Scientist: How does a nanobody grip a site where aromatic and aliphatic side chains lie among acidic residues and exposed backbone? The target is a reductase C-terminal domain-containing protein from Streptomycetaceae.

Target sequence: MALLPADGFVAQFMTQDGGRYTEPLICWREDDTCVYGMVLHKGSLRRAEALNGFLNYRTAEEQAERRLHAVG

Starting nanobody: QVQLQESGGGLVQPGGSLRLSCAASGSISGIRITGWYRQDPGKGRELVALIFSSGGLLYAGSVKGRFTISRDNAKNTVYLEMSSLKPEDTAVYYCNAAKRIGSTGNEHFWGQGTQVTVSS

The predicted pose of the binder on its target:
């Protein structure tokens, strides 16, 4: 098991109302050949894929580009 | 500077297979993560698969069991072998490389994209 840098990546989630938000990845966690994105959730480091509403991973650059288009 | 050259896209029938390639060149030392994203018309880019410099793998849930990412270090090339293709896999597929900047940061480089169309 290893922790790997994840700067520049986010996890995207959907709320119960159908809205969307992102959380930065704190790190990647590697268990054997499987890798999981880790986020801070209510003060604890959690696998993003285990949290309710998880949609997918994205790069932070792409997430910032989307915010610009949504605002403009 | 990292340059990524994608290839292997095309038109294929449902149930078919394709192999995408992403050849990396330039200042490729320090690439930690290489992977594939795809973009449907009217939507943003979503993760398909990642391969880490450690050999670690990550797949989006929608492609697990159908797609395989691999790397040929001698050719500096990452592959996405796609099988059991469905119309919903139709998209432009982009290669992305995340290169180390400093101790903890990444800079992302993108390829030009290659079209995959799954249709009867």
């Amino acid at each position: 098991m290893a922790l790997l840098p994840a700067d520049g990546f986010v996890a995207q989630f959907m709320t119960q109302d159908g809205g969307r938000y992102t959380e930065p990845l704190i790190c990647w966690r590697e268990d054997d050949t499987c890798v999981y994105g880790m986020v801070l959730h209510k003060g604890s480091l959690r696998r993003a894929e285990a949290l309710n509403g998880f949609l997918n991973y994205r790069t932070a650059e792409e997430q910032a580009e989307r915010r610009l288009h949504a605002v403009g | 500077q990292v340059q990524l050259q994608e290839s292997g896209g095309g038109l294929v029938q449902p149930g078919g297979s394709l192999r995408l390639s992403c050849a990396a060149s330039g200042s490729i030392s320090g690439i930690r993560i290489t992977g594939w994203y795809r973009q449907d018309p009217g939507k943003g880019r979503e993760l398909v698969a990642l391969i880490f410099s450690s050999g670690g793998l990550l797949y989006a849930g929608s492609v697990k069991g159908r797609f395989t990412i691999s790397r040929d270090n001698a050719k500096n090339t990452v592959y996405l072998e796609m099988s059991s293709l469905k119309p919903e896999d139709t998209a432009v597929y982009y290669c992305n490389a995340a290169k180390r900047i400093g101790s903890t940061g990444n800079e992302h480089f993108w390829g030009q994209g290659t079209q995959v169309t799954v249709s009867s």

Colleague: It has to cover nonpolar surface while giving polar groups partners. All structures and binding changes here are computed predictions, not measurements. Numbering runs sequentially along each chain, without an antibody scheme.

Scientist: What do L57W in CDR2 and H108I in CDR3 do together?

Colleague: Predicted affinity is about unchanged, so the parent sequence stays. W57 keeps a backbone hydrogen bond to target T33 but loses the one to V35. H108 rests against target F9 and T59, whereas I108 only grazes D7 and F9. These losses appear tolerable.

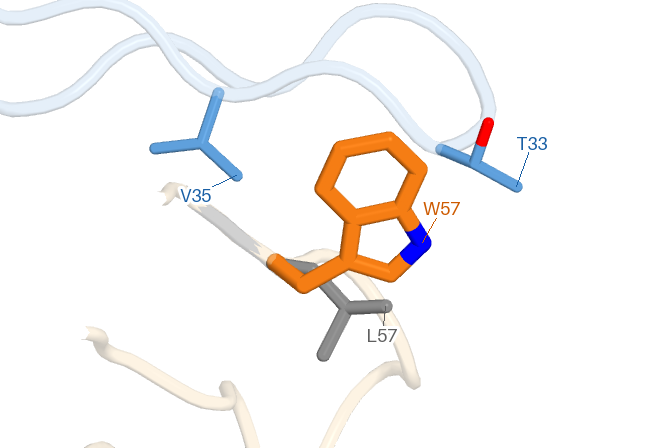
L57W is shown beside target T33 and V35, with the old side chain gray, the new one orange and target residues blue. Throughout, dashed lines are the polar contacts of just the one model drawn; the text counts only contacts that most of the models share.

Scientist: And N96T with N106D, both in CDR3?

Colleague: Neither gain nor loss is expected, and neither substitution is kept. Position 96 has no lasting contact either way. D106 trades a hydrogen bond to target D7's backbone for a like charge near D7. New bonds from binder R32 and H108 to the target backbone may compensate.

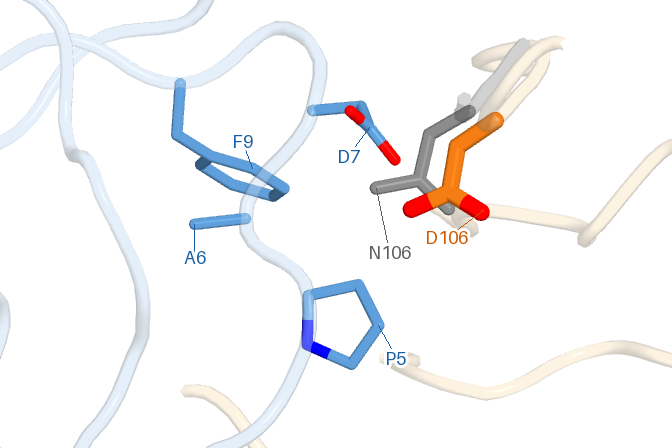
N106D is shown near target P5, A6, D7 and F9.

Scientist: What about R32L in CDR1 with G55Y in CDR2?

Colleague: That candidate is predicted to bind worse. Leucine gives up arginine's contact with target P5, while tyrosine, like glycine, merely brushes target E30. Either substitution could be responsible.

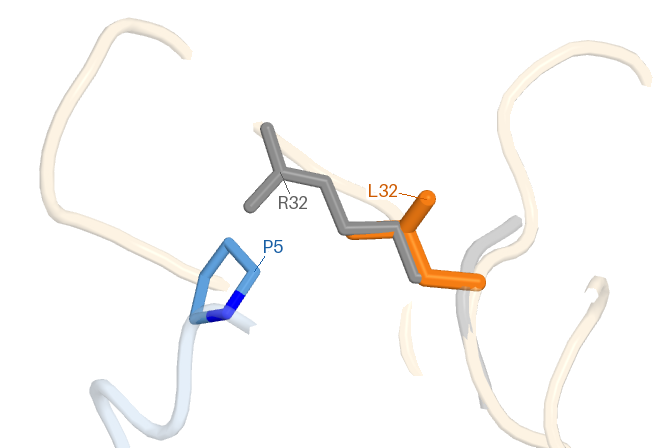
R32L is shown beside target P5.

Scientist: Suppose CDR2 takes F52L and L57S.

Colleague: Predicted affinity falls. In the parent sequence, F52 lies against target L4, W28 and V35, and L57 pairs its backbone with target T33 and V35. The candidate cannot be placed reliably, so lost nonpolar coverage is only a possible cause.

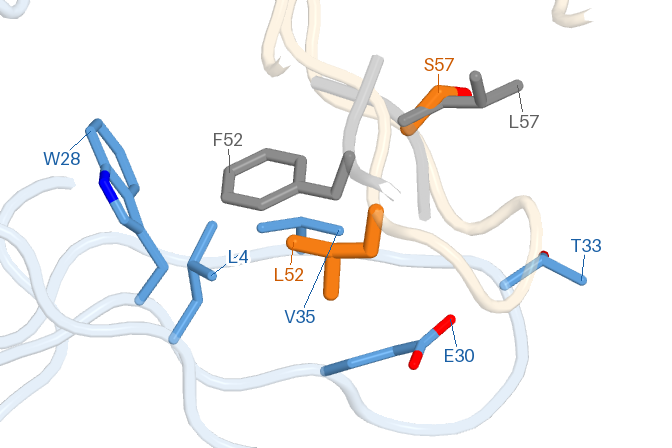
F52L and L57S are shown with target L4, W28, E30, T33 and V35.

Scientist: How does L58S, also in CDR2, fare alone?

Colleague: It is expected to hurt. Leucine covers target W28, V35 and Y57, a hydrophobic patch that small, polar serine probably cannot bury. Where the serine ends up is uncertain.

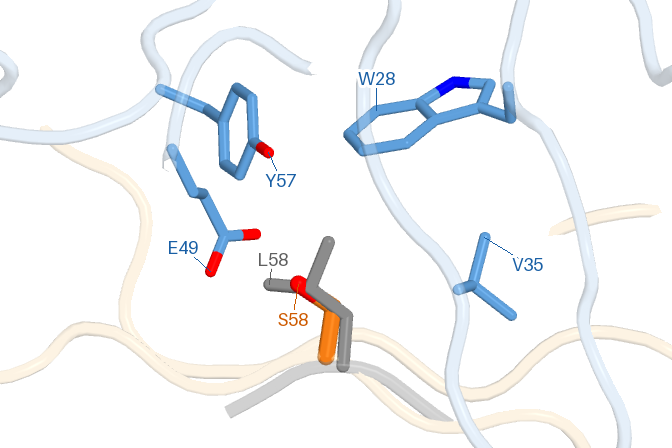
L58S is shown with target W28, V35, E49 and Y57.

Scientist: And L57F with L58F?

Colleague: This pair is predicted to bind worse, with no dependable binding geometry. The rings preserve hydrophobicity, but may crowd the patch under L58 or disturb the backbone pairing at 57.

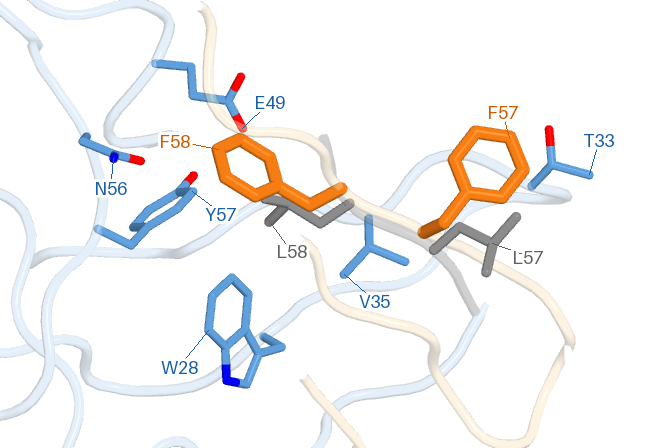
L57F and L58F are shown near target W28, T33, V35 and Y57.

Scientist: What happens with F52M?

Colleague: Predicted affinity rises sharply, and this becomes the parent sequence. Methionine retains target L4, W28 and V35 and adds E30, perhaps because a flexible chain fits more closely than a rigid ring. Elsewhere, binder R45 gains backbone hydrogen bonding to target T59 and stops packing against E62. Binder Y37 shifts from target T59 to F9, which binder I33 releases.

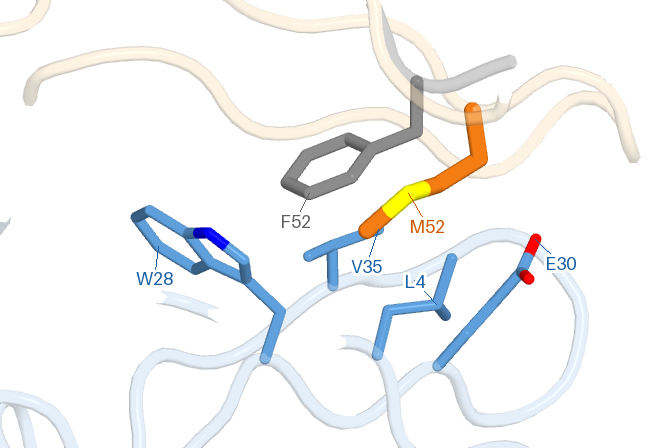
F52M is shown among target L4, W28, E30 and V35.

Scientist: On that background, what about L58F with N96L?

Colleague: They are expected to hurt badly. Beforehand, L58 covers its hydrophobic patch and N96 just reaches target F9; afterwards, no trustworthy arrangement emerges. Phenylalanine at 58 is again suspect, though it is not isolated.

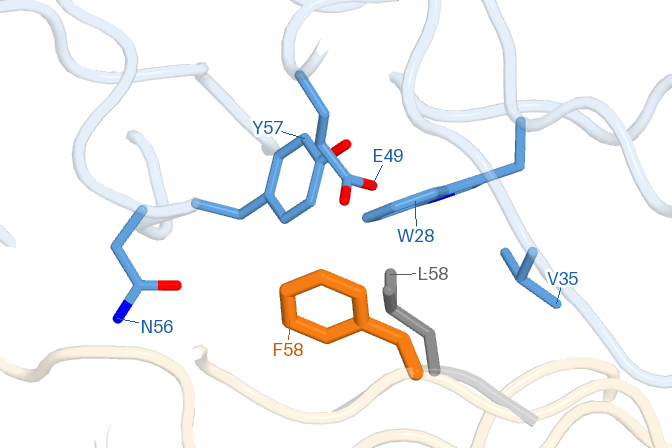
L58F is shown near target W28, V35 and Y57.

Scientist: And L58V by itself?

Colleague: Predicted affinity falls steeply, and the binder's placement is uncertain. Valine is shorter and branches closer to the backbone, so it may fail to span target W28, V35 and Y57.

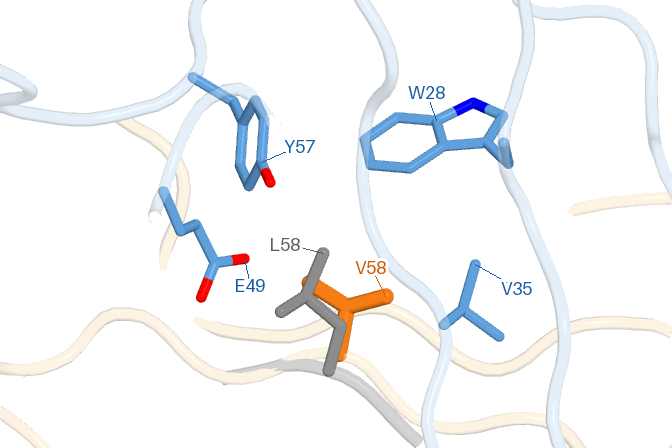
L58V is shown with target W28, V35, E49 and Y57.

Scientist: How about G55Y with L58M?

Colleague: That candidate is predicted to bind far worse, and its contacts cannot be assigned. Methionine may fit leucine's patch poorly, or replacing the glycine near target E30 may strain the loop.

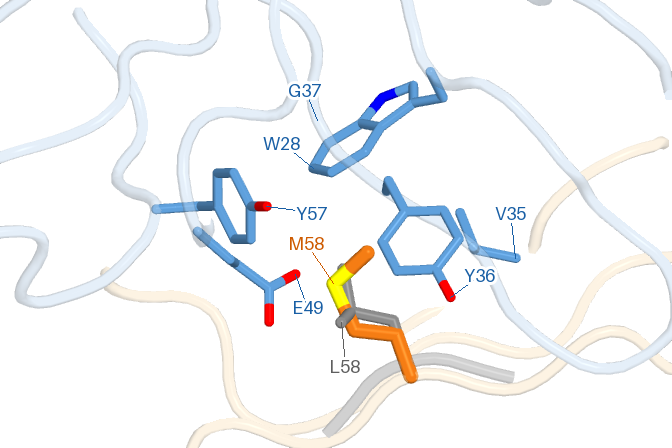
L58M is shown near target W28, V35 and Y57.

Scientist: What does L50S do in CDR2?

Colleague: It is expected to hurt greatly. Leucine sits against target W28 and V35, while serine makes no persistent contact, probably leaving that surface poorly covered.

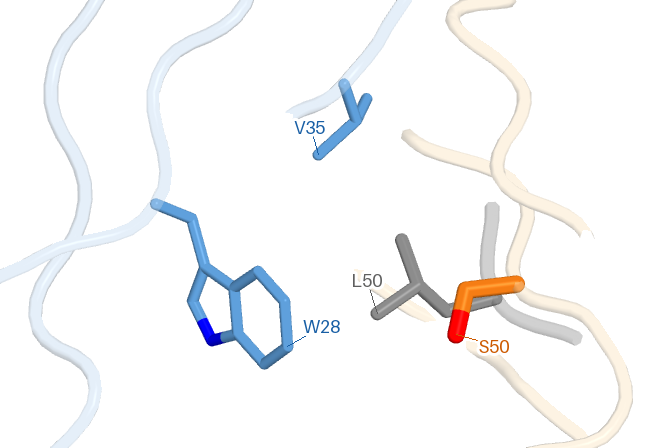
L50S is shown beside target W28 and V35.

Scientist: And L58Q?

Colleague: Predicted affinity falls a long way. Glutamine still touches target V35 and Y57 and forms hydrogen bonds to E49 and the V35 backbone, but loses W28. Those bonds apparently cannot repay the lost packing and the cost of stripping water from an amide.

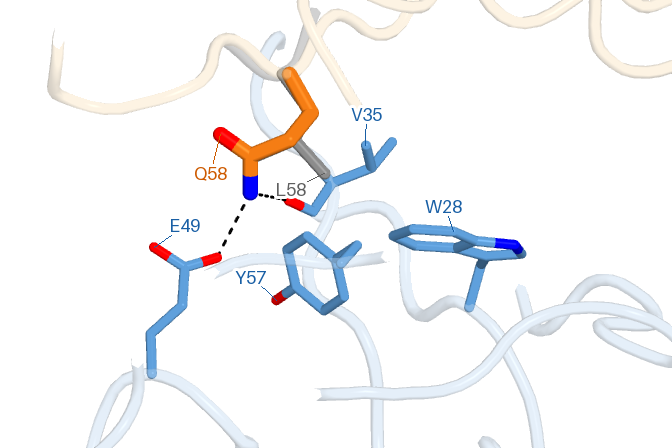
L58Q is shown with target W28, V35, E49 and Y57.

Scientist: What about M52L?

Colleague: It is predicted to bind much worse. Leucine keeps target L4, E30 and V35 but loses W28. Binder L50 also loses target V35, and binder H108 its bond to D7's backbone, so the cause may extend beyond position 52.

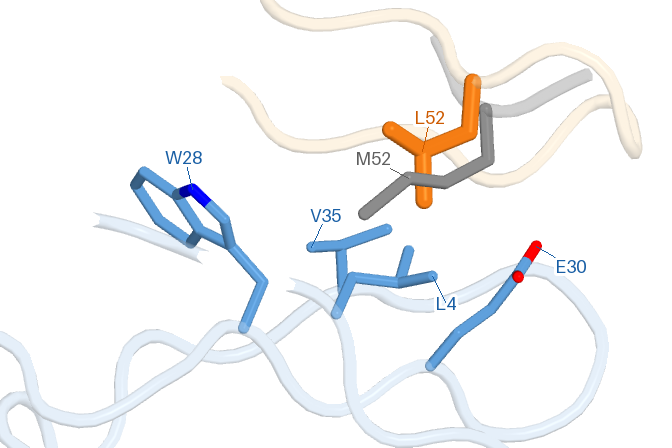
M52L is shown among target L4, W28, E30 and V35.

Scientist: And G56M in CDR2?

Colleague: Predicted affinity falls sharply. Glycine's backbone bonds to target E30, whereas methionine lies against E30, D32, T33 and V35. Meanwhile binder L57 loses its backbone pairing with T33 and V35, suggesting that the added bulk pries the chains apart.

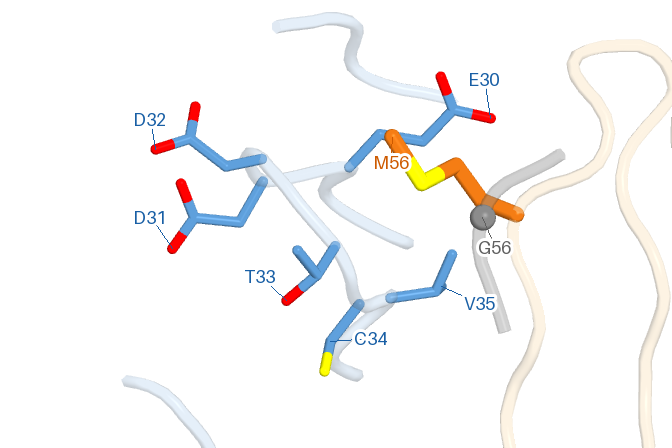
G56M is shown beside target residues E30 through V35.

Scientist: What do R32E and H108Y do together?

Colleague: They are expected to help, and both join the parent sequence. E32 touches target L4, as arginine does in the F52M background. Y108 preserves histidine's contacts with target F9 and the D7 backbone, adding packing and a hydrogen bond with D7 itself. Binder R100 also reaches target P5. A closer fit to this loop is plausible, but neither substitution can be credited alone.

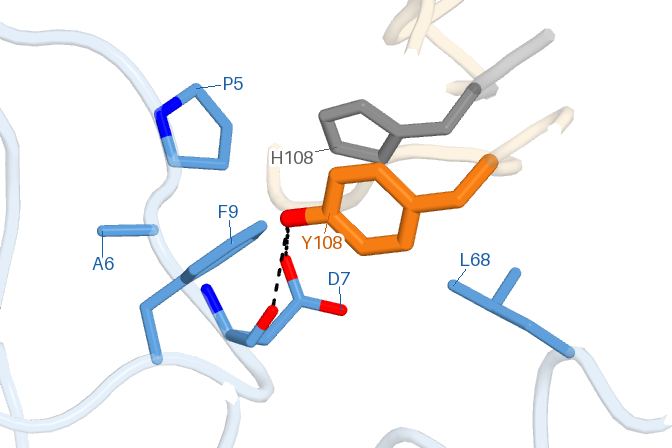
H108Y is shown near target P5, A6, D7 and F9.

Scientist: Then E32I?

Colleague: Predicted affinity holds about level, so E32 stays. Isoleucine touches target P5 as well as L4, but binder R100 loses P5 and binder I33 loses L4. The exchanges may cancel.

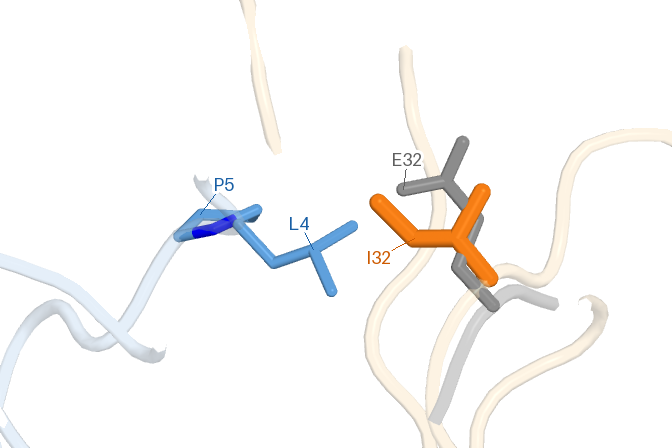
E32I is shown beside target L4 and P5.

Scientist: And M52I with Y108N?

Colleague: This candidate is predicted to bind better and becomes the parent sequence. I52 keeps target L4, E30 and V35 but not W28. N108 keeps target F9 and the D7 backbone bond, shedding tyrosine's extra D7 contacts. Binder N106 gains hydrogen bonds with D7 and binder W110 reaches F9, while binder G56 loses its bond to E30. A smaller residue at 108 may let its neighbours approach, though the two effects are inseparable. Since leucine at 52 also loses W28, that contact alone does not explain the differing outcomes.

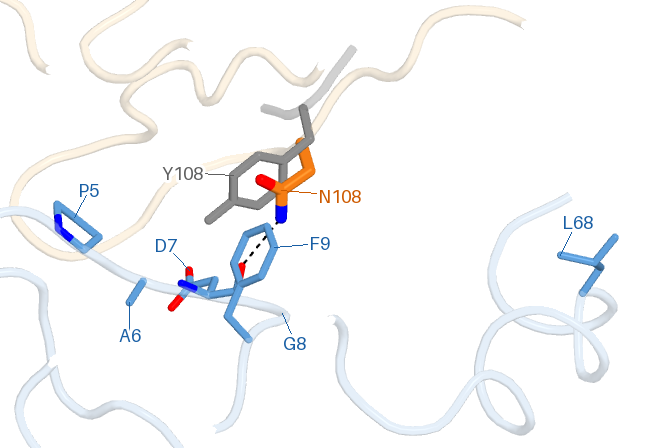
Y108N is shown near target residues P5 through F9.

Scientist: Which design comes out best overall?

Colleague: That one, carrying R32E, F52I and H108N relative to the start. It is predicted to bind far better than the starting nanobody, with a confidently modelled interface.

Final sequence: QVQLQESGGGLVQPGGSLRLSCAASGSISGIEITGWYRQDPGKGRELVALIISSGGLLYAGSVKGRFTISRDNAKNTVYLEMSSLKPEDTAVYYCNAAKRIGSTGNENFWGQGTQVTVSS

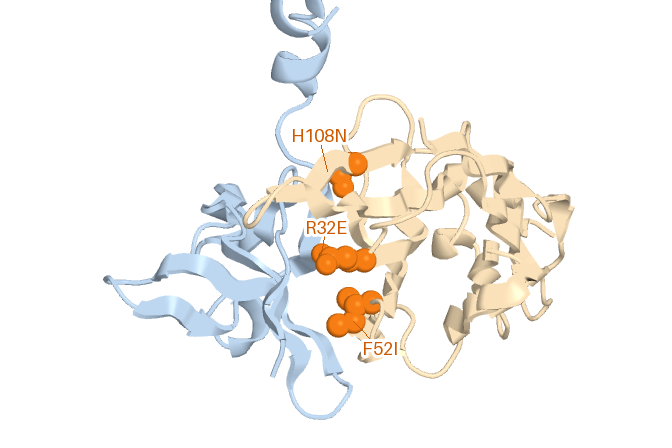
The final complex is shown with the target pale blue, the binder pale orange and side chains that differ from the start as orange spheres.

Scientist: So what does this target want from a binder?

Colleague: The predictions favor closely fitted aliphatic side chains over target W28, V35 and Y57, supplied by binder L50 and especially L58. At binder 52 they favor methionine over phenylalanine or leucine, or isoleucine when paired with N108.

Around that core, the favored design keeps glycine at 56, backbone pairing at 57 and a hydrogen bond from S54 to target E30, while framework residues 44 to 47 hold the target's N56 to T59 strand. Hydrogen-bonding side chains at binder 106 and 108 meet the target's D7 loop, although these positions and 32 appear more tolerant. The predictions argue against polar residues at 50 or 58, reshaping 58, and adding bulk at 56, even when new contacts form.